Researcher: The target is a CdiI immunity protein domain-containing protein from Pseudomonas, possibly just one domain of it.

Its sequence is: MKDYYNIADIRSLLFVFDIENTDDEEREEIIVSKNVNDEKELSELFDVLIRPEFLVYKEKEREFLISTISYFLDVNDTFDQVFKKMTTYFDDEVIDQRKFMTILLGCLQRYQRDES

The starting minibinder is: SLESGEPLNEEEAEAELAAAFRRRGQQLAAVVENLGDFIVEKKAAAESGSITEEEAIQLIEDRLEQGAKKMQRIVDRLEERVDLVIAAYLQ

This is the structural model for those sequences.
Amino acid sequence: MKDYYNIADIRSLLFVFDIENTDDEEREEIIVSKNVNDEKELSELFDVLIRPEFLVYKEKEREFLISTISYFLDVNDTFDQVFKKMTTYFDDEVIDQRKFMTILLGCLQRYQRDES
Amino acid sequence: SLESGEPLNEEEAEAELAAAFRRRGQQLAAVVENLGDFIVEKKAAAESGSITEEEAIQLIEDRLEQGAKKMQRIVDRLEERVDLVIAAYLQ
């Protein structure tokens, strides 16, 4: 059986930041309070808003999501299909999309280790 | 950046304002587009019988109220950013 990595799975994980997500003013304030172009602040944002969503996935699904992000980084993807297809609450545009995704990958790997 | 508290020269202030308006314009445009898509979707659902006309109207009204509040928050954040830029320029 052949596994296909789908960049849309990354958009699904990041939907928590999407301006069209369900209204939650507390979540919105958390998002706008962080500079997503600062590695520490971005990591803190992921810990608060991505980690809970990621941990709802089953172990195999979490592994596959990590592999998906790693794959697209390895093939030098720009992630335009992620960032162009969503409008976020981020106070600033993401300047370096690959750096953003590298930091996300590192966070997800940590969350997976902590759960395993 | 602006949160560092460093002064801005004219060129930097102009760039920060342009970025702020462009960013908030993109956010507002997305909200409006999605409201339009929602209206089209609910009209189609009522025409197909999936929901009643009364249900569609209520859903649309609720979503428009939600959208208006969201757009107001976006505008408020733009004003806050503009104030910060102006303060940094006049510093």

What is the site like?

Modeller: It is largely acidic. Binder helix 1 lies along the target loop from Thr87 to Glu93 and reaches Ile19, while helix 2 faces target Asp23, Glu25, Glu28 and Glu29. All structures and outcomes here are computed, with nothing measured in a lab.

Researcher: Binder Arg23 hydrogen-bonds to target Thr88 and Phe90, and binder Arg81 forms salt bridges with Asp91 and Asp92. What does p.Arg23Glu + p.Arg81Glu do?

Modeller: The variant is far less likely to bind, by the model. No reliable pose emerges, plausibly because the glutamates repel the acidic loop. The starting design remains the template.

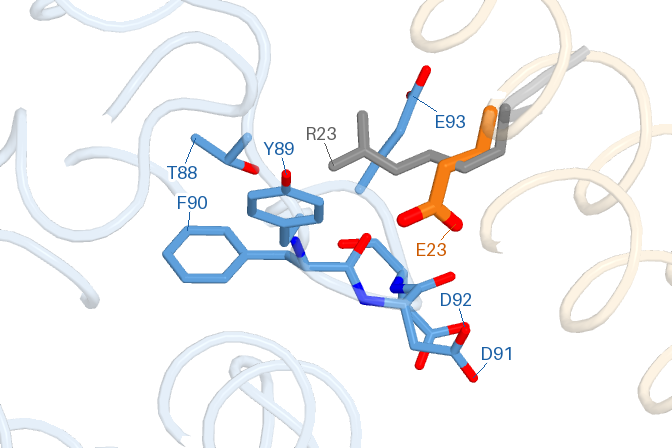
Binder p.Arg23Glu overlaid on the earlier pose, with the old side chain gray, the new one orange and target Thr88 to Glu93 blue. The close-ups each come from a single predicted structure, whose polar contacts are dashed; the text follows the consensus of the predictions, so the two can differ.

Researcher: Binder Arg24 holds target Asp91 by a salt bridge and a backbone hydrogen bond. What about changing it with its neighbour, in p.Arg23His + p.Arg24Lys?

Modeller: The modelled interaction gets stronger, and this becomes the template. Lys24 keeps both links, His23 keeps the bond to the target's Phe90 backbone, and binder Gln27 gains one there. Smaller side chains may fit this loop better, though neither substitution can be credited alone.

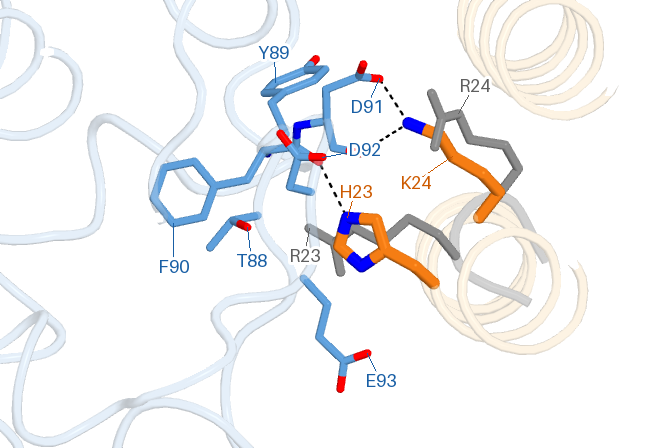
Binder p.Arg23His + p.Arg24Lys beside target Thr88 to Glu93.

Researcher: And p.Lys24His + p.Glu41Gln + p.Ile51Val? Of these binder residues, only Lys24 steadily touches the target, at Asp91.

Modeller: The set is predicted to be harmless, with no gain, so the template stays. His24 hydrogen-bonds to Asp91, and binder Arg81 gains a bond to that residue's backbone, perhaps offsetting the lost salt bridge.

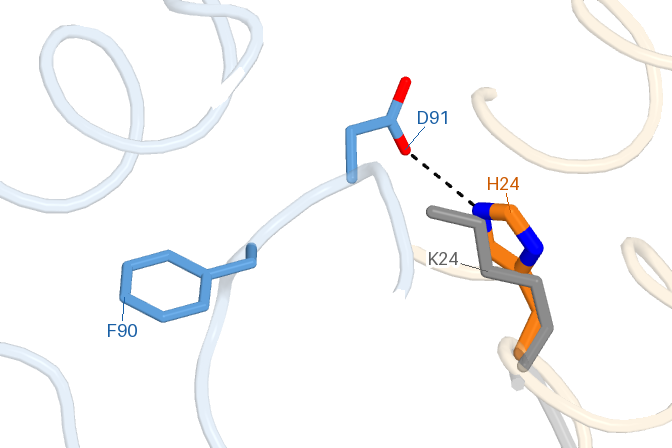
Binder p.Lys24His beside target Phe90 and Asp91.

Researcher: Binder Gln26 grazes target Thr87, while Glu61 and Glu80 on helix 2 have no lasting contact. How does p.Gln26Tyr + p.Glu61Ala + p.Glu80Ala fare?

Modeller: Predicted affinity is higher, and all three carry forward. The contacts don't explain it: Tyr26 still only grazes Thr87, and binder Glu3 now sits near the like-charged target Asp92. Shedding negative charge may suit an acidic partner.

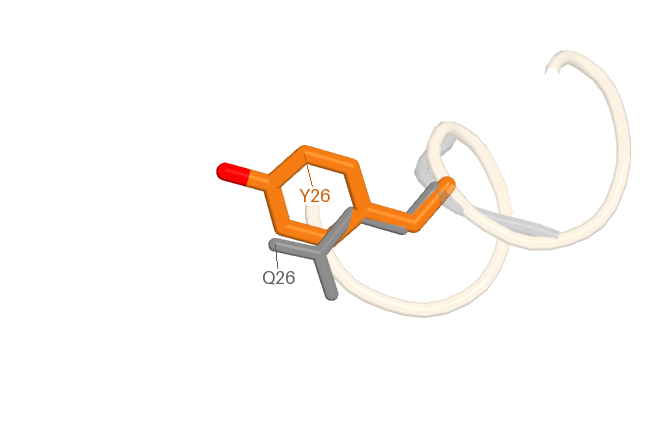
Binder p.Gln26Tyr, with no target residue near enough to draw.

Researcher: On helix 2, Lys70 contacts target Ile19, Asp23 and Tyr89, and Arg73 pairs with target Glu25 and Glu28. What happens with p.Lys70Arg + p.Arg73Lys?

Modeller: The modelled interaction gets much weaker. Arg70 keeps Tyr89 but trades Ile19 and Asp23 for target Thr22 and Glu28, while Lys73 holds only Glu25. Since charge is unchanged, side-chain reach and shape probably matter.

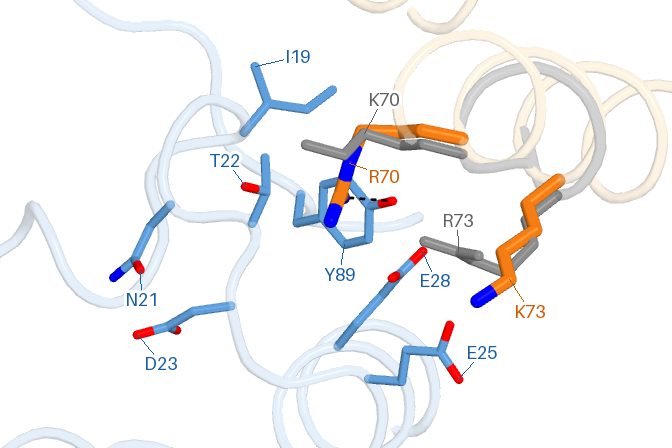
Binder p.Lys70Arg + p.Arg73Lys among target Ile19, Thr22, Asp23, Glu25, Glu28 and Tyr89.

Researcher: Binder Tyr26 skims target Thr87, and Gly67 on helix 2 has no regular partner. What of p.Tyr26Lys + p.Gly67Asp?

Modeller: The pair is predicted to be helpful and joins the template. Lys26 brushes target Phe83 and Thr87, and Asp67 makes no stable contact. Binder Asn34 gains a hydrogen bond to target Glu20, so the benefit may be indirect.

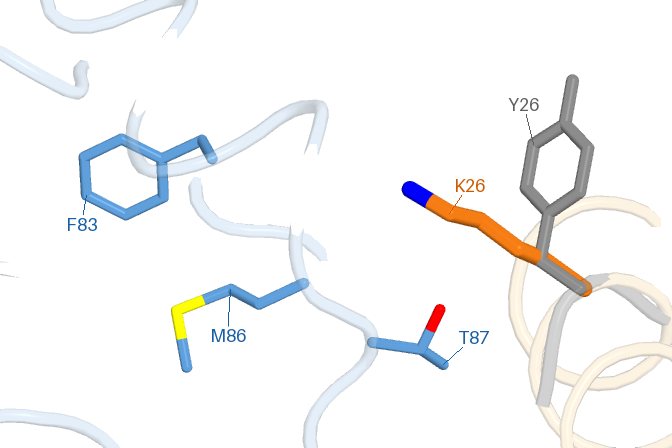
Binder p.Tyr26Lys near target Phe83, Met86 and Thr87.

Researcher: Binder loop residue Glu3 rests against target Asn35, near Glu41 and Asp92. What about p.Glu3Tyr + p.Lys70Leu + p.Arg81His, which also replaces the partners of target Ile19, Tyr89, Asp91 and Asp92?

Modeller: Predicted affinity is about the same, and the template is kept. Leu70 lies against Tyr89 without lysine's hydrogen bonds, and His81 hardly reaches Asp92. New hydrogen bonds may compensate, from Tyr3 to target Asp92 and from binder Gln66 to target Thr22.

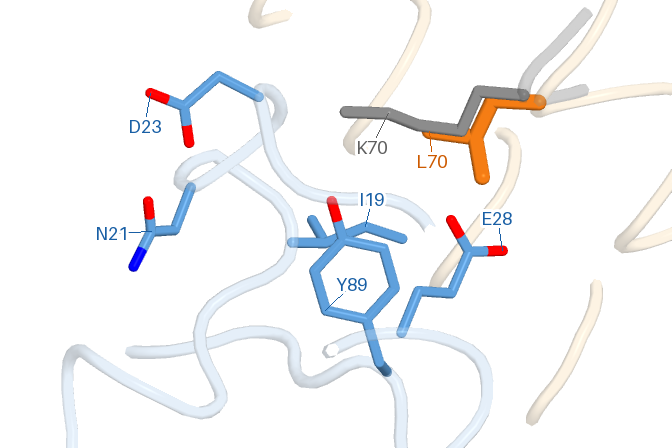
Binder p.Lys70Leu among target Ile19, Asn21, Asp23, Glu28 and Tyr89.

Researcher: Binder Lys24 holds target Asp91, while binder Lys26 only brushes the surface. How does p.Lys24Gly + p.Lys26Val compare?

Modeller: It is predicted to be very harmful. Gly24 lets go of Asp91, Val26 grazes target Thr87, and the pose shifts, with binder His23 leaving target Asp92. Glycine offers no side chain and may also loosen the helix, as may the branched valine.

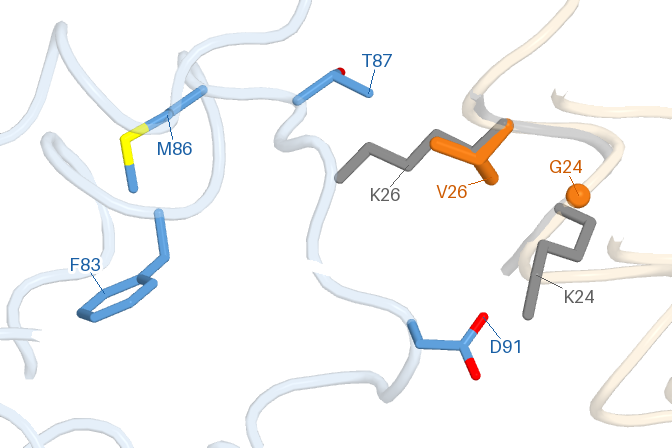
Binder p.Lys24Gly + p.Lys26Val near target Phe83, Met86, Thr87 and Asp91.

Researcher: In this template, Lys70 bonds to target Ile19 and Tyr89, and Arg73 bridges target Asp23, Glu25 and Glu28. What does p.Lys70Arg + p.Arg73Lys do here?

Modeller: Predicted affinity is again much lower. Arg70 keeps Ile19 but loses Tyr89, and Lys73 retains only Glu25. That loss at position 73 recurs, suggesting that arginine's broad charged group spans carboxylates that lysine cannot.

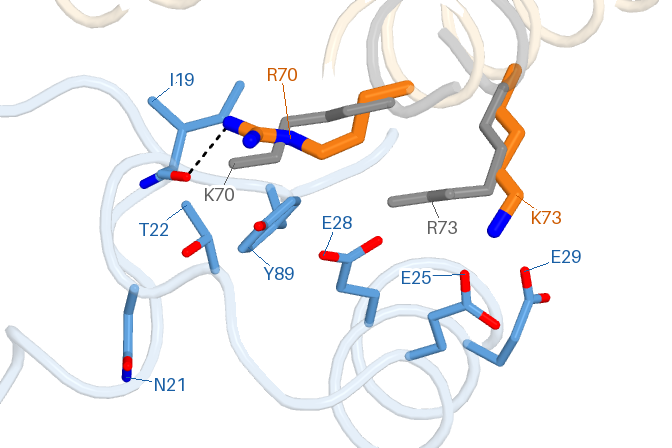
Binder p.Lys70Arg + p.Arg73Lys among target Ile19, Thr22, Glu25, Glu28, Glu29 and Tyr89.

Researcher: Binder Gln27 touches target Ile19 and hydrogen-bonds to the Thr88 and Phe90 backbone, and binder Gln66 grazes target Asp23. What about p.Gln27Phe + p.Gln66Lys?

Modeller: By the model, binding becomes far less likely. Phe27 leans on target Thr87 and Thr88, Lys66 meets Asp23, and binder Val31 loses Ile19. A phenyl ring cannot replace the amide's hydrogen bonds, which is a likely cause.

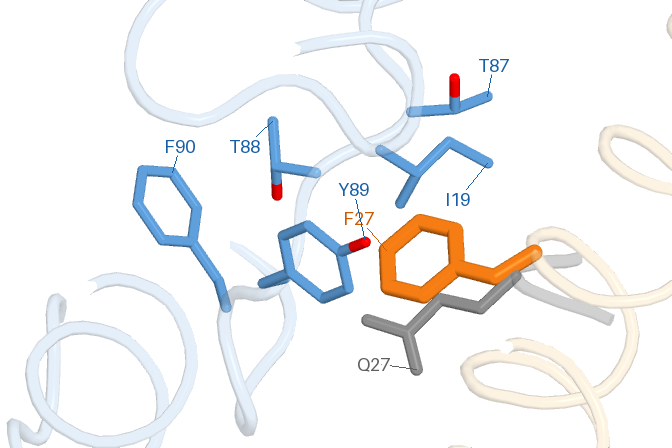
Binder p.Gln27Phe beside target Ile19 and Thr87 to Phe90.

Researcher: Binder Arg77 pairs with target Glu28 and rests on Val32. What of p.Glu3Met + p.Arg77Lys + p.Arg81Pro, which also changes the partners of target Asn35, Asp91 and Asp92?

Modeller: The modelled interaction weakens sharply. Lys77 keeps Val32 but switches to target Glu29, while Met3 and Pro81 make no lasting contact. Proline removes salt bridges and probably distorts helix 2, whereas histidine there was tolerated in another combination.

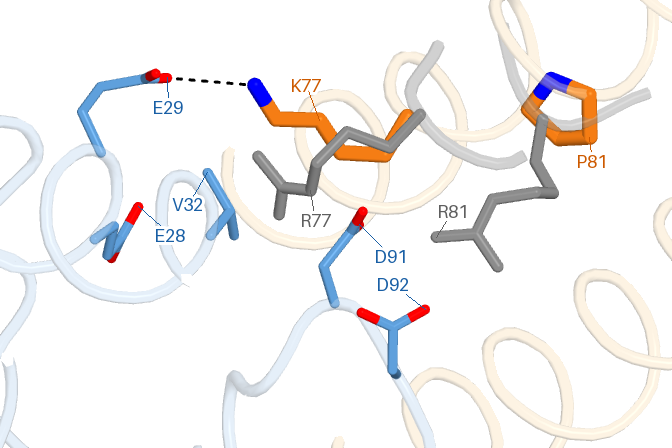
Binder p.Arg77Lys + p.Arg81Pro near target Glu28, Glu29, Val32, Asp91 and Asp92.

Researcher: Binder His23 and Lys24 together engage target Phe90 through Glu93. How does p.His23Ala + p.Lys24Ser fare?

Modeller: Predicted affinity is lower. Ala23 just skims Phe90 and Asp91, and Ser24 has no consistent partner. Both seem too short to hold the loop.

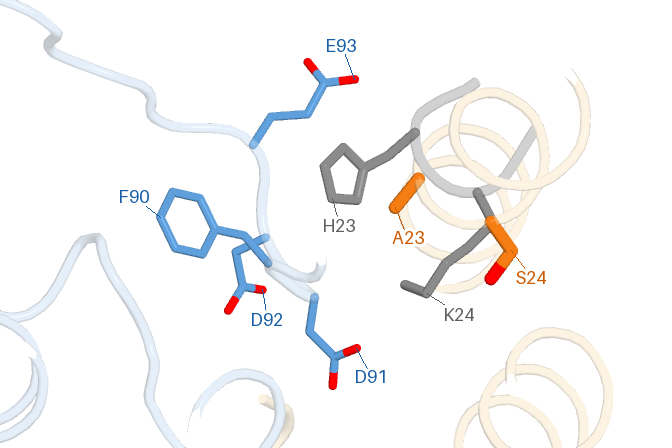
Binder p.His23Ala + p.Lys24Ser beside target Phe90 to Glu93.

Researcher: Binder Arg63 pairs with target Glu20, as Arg77 does with target Glu28. What follows from p.Arg63Lys + p.Arg77Phe?

Modeller: This variant is much less likely to bind, by the model. With no dependable pose, there are no new contacts to read. A bulky, uncharged ring may sit poorly among the target's glutamates, though position 63 could contribute.

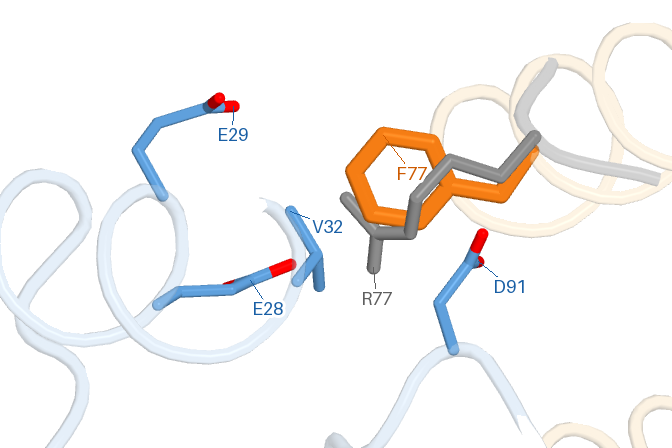
Binder p.Arg77Phe overlaid on the earlier pose, near target Glu28, Glu29, Val32 and Asp91.

Researcher: And p.Glu3Val + p.Lys26Met + p.Gln27Phe? The old residues respectively touch target Asn35, skim Phe83 and Thr87, and bond to the loop backbone.

Modeller: The combination is predicted to be strongly harmful. Val3 and Met26 have no stable contacts, Phe27 again lies on target Thr87 and Thr88, and binder Val31 loses Ile19. The repeated pattern points toward the missing glutamine without isolating it.

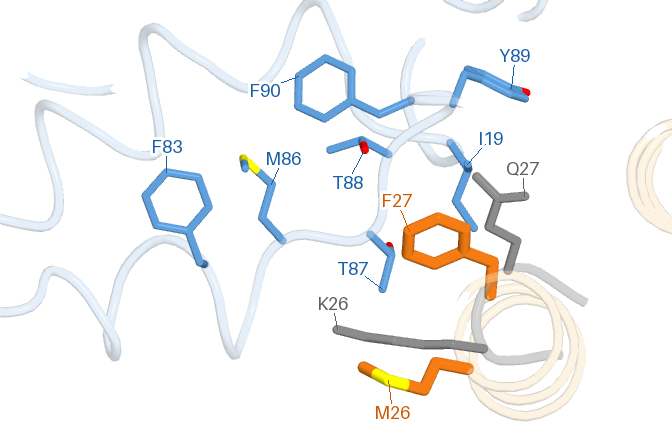
Binder p.Lys26Met + p.Gln27Phe near target Ile19, Phe83 and Met86 to Phe90.

Researcher: Binder His23 bonds to target Phe90 and touches Asp92 and Glu93, while binder Gln66 hardly meets target Asp23. What about p.His23Arg + p.Gln66Arg?

Modeller: The modelled interaction gets weaker. Yet Arg23 adds hydrogen bonds to target Thr88 and a salt bridge with Glu93, and Arg66 stays marginal, so the contacts don't account for the result.

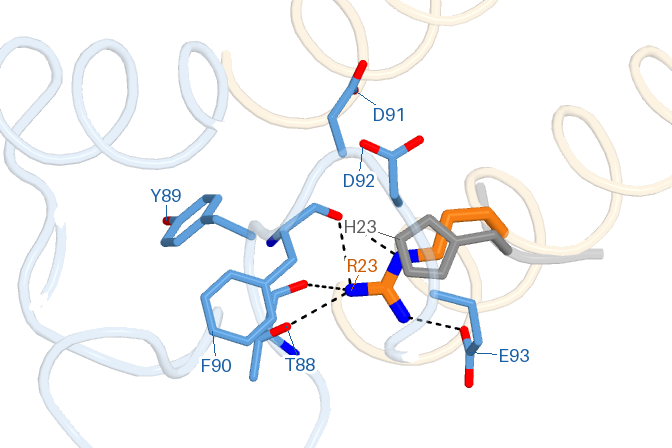
Binder p.His23Arg beside target Thr88 to Glu93.

Researcher: Binder His23 and Gln27 both hydrogen-bond to the target's Phe90 backbone. What does p.His23Arg + p.Gln27Leu give?

Modeller: Much lower predicted affinity. Arg23 again engages target Thr88, Phe90 and Glu93, but Leu27 makes only glancing contacts, and binder Val31 loses Ile19. Leucine, like phenylalanine, has no polar group to offer the backbone, which probably matters.

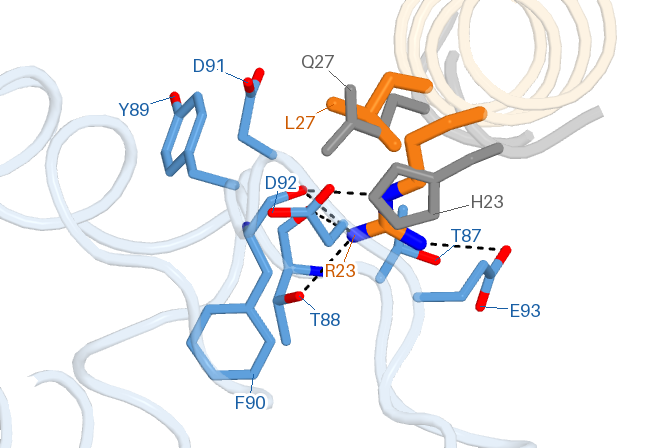
Binder p.His23Arg + p.Gln27Leu beside target Thr87 to Glu93.

Researcher: Binder Glu3 lies on target Asn35 near acidic residues, and binder Lys70 bonds to Ile19 and Tyr89. How about p.Glu3Lys + p.Lys70Ile?

Modeller: The pair is predicted to be very harmful. Lys3 finds no steady partner, Ile70 touches only target Thr22, and binder Arg73 and Arg77 lose their bridges to target Asp23 and Glu28, respectively. The tolerated leucine variant kept Tyr89 and gained bonds elsewhere, which may explain the difference.

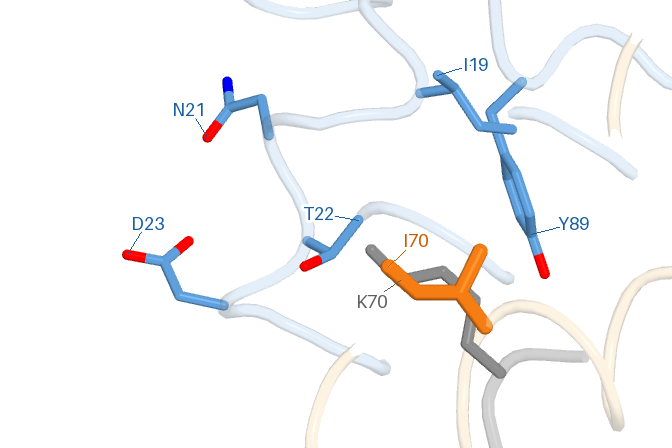
Binder p.Lys70Ile among target Ile19, Asn21, Thr22, Asp23 and Tyr89.

Researcher: Which design is best overall?

Modeller: The template carrying p.Arg23His + p.Arg24Lys + p.Gln26Lys + p.Glu61Ala + p.Gly67Asp + p.Glu80Ala. Its interface is confidently predicted, and its modelled interaction is far stronger than the starting design's.

Its sequence is: SLESGEPLNEEEAEAELAAAFRHKGKQLAAVVENLGDFIVEKKAAAESGSITEEEAIQLIADRLEQDAKKMQRIVDRLEARVDLVIAAYLQ

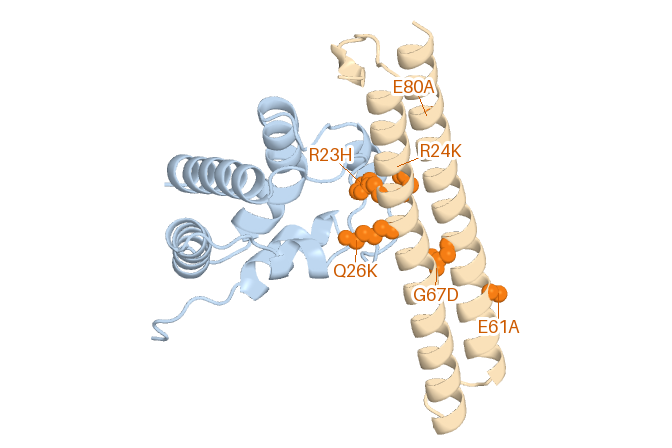
The whole final complex, with the target pale blue, the binder pale orange and side chains that differ from the start as orange spheres.

Researcher: What does this target want from a binder?

Modeller: On helix 1, the predictions favor polar side chains that bond to the target's loop backbone: histidine at 23, lysine at 24 and glutamine at 27. Beside them, binder Ala30 and Val31 give small hydrophobic contacts with target Thr87 and Ile19. On helix 2, they favor lysine at 70 for target Ile19 and Tyr89, and arginines at 63, 73, 77 and 81 facing the carboxylates, though 70 and 81 show some tolerance. Trimming glutamates away from the interface may also help.

They disfavor acids facing the acidic loop, hydrophobic residues at 27, very short side chains at 23 and 24, helix breakers, and treating lysine and arginine as interchangeable. Every variant combines substitutions, so each single-position preference remains an inference.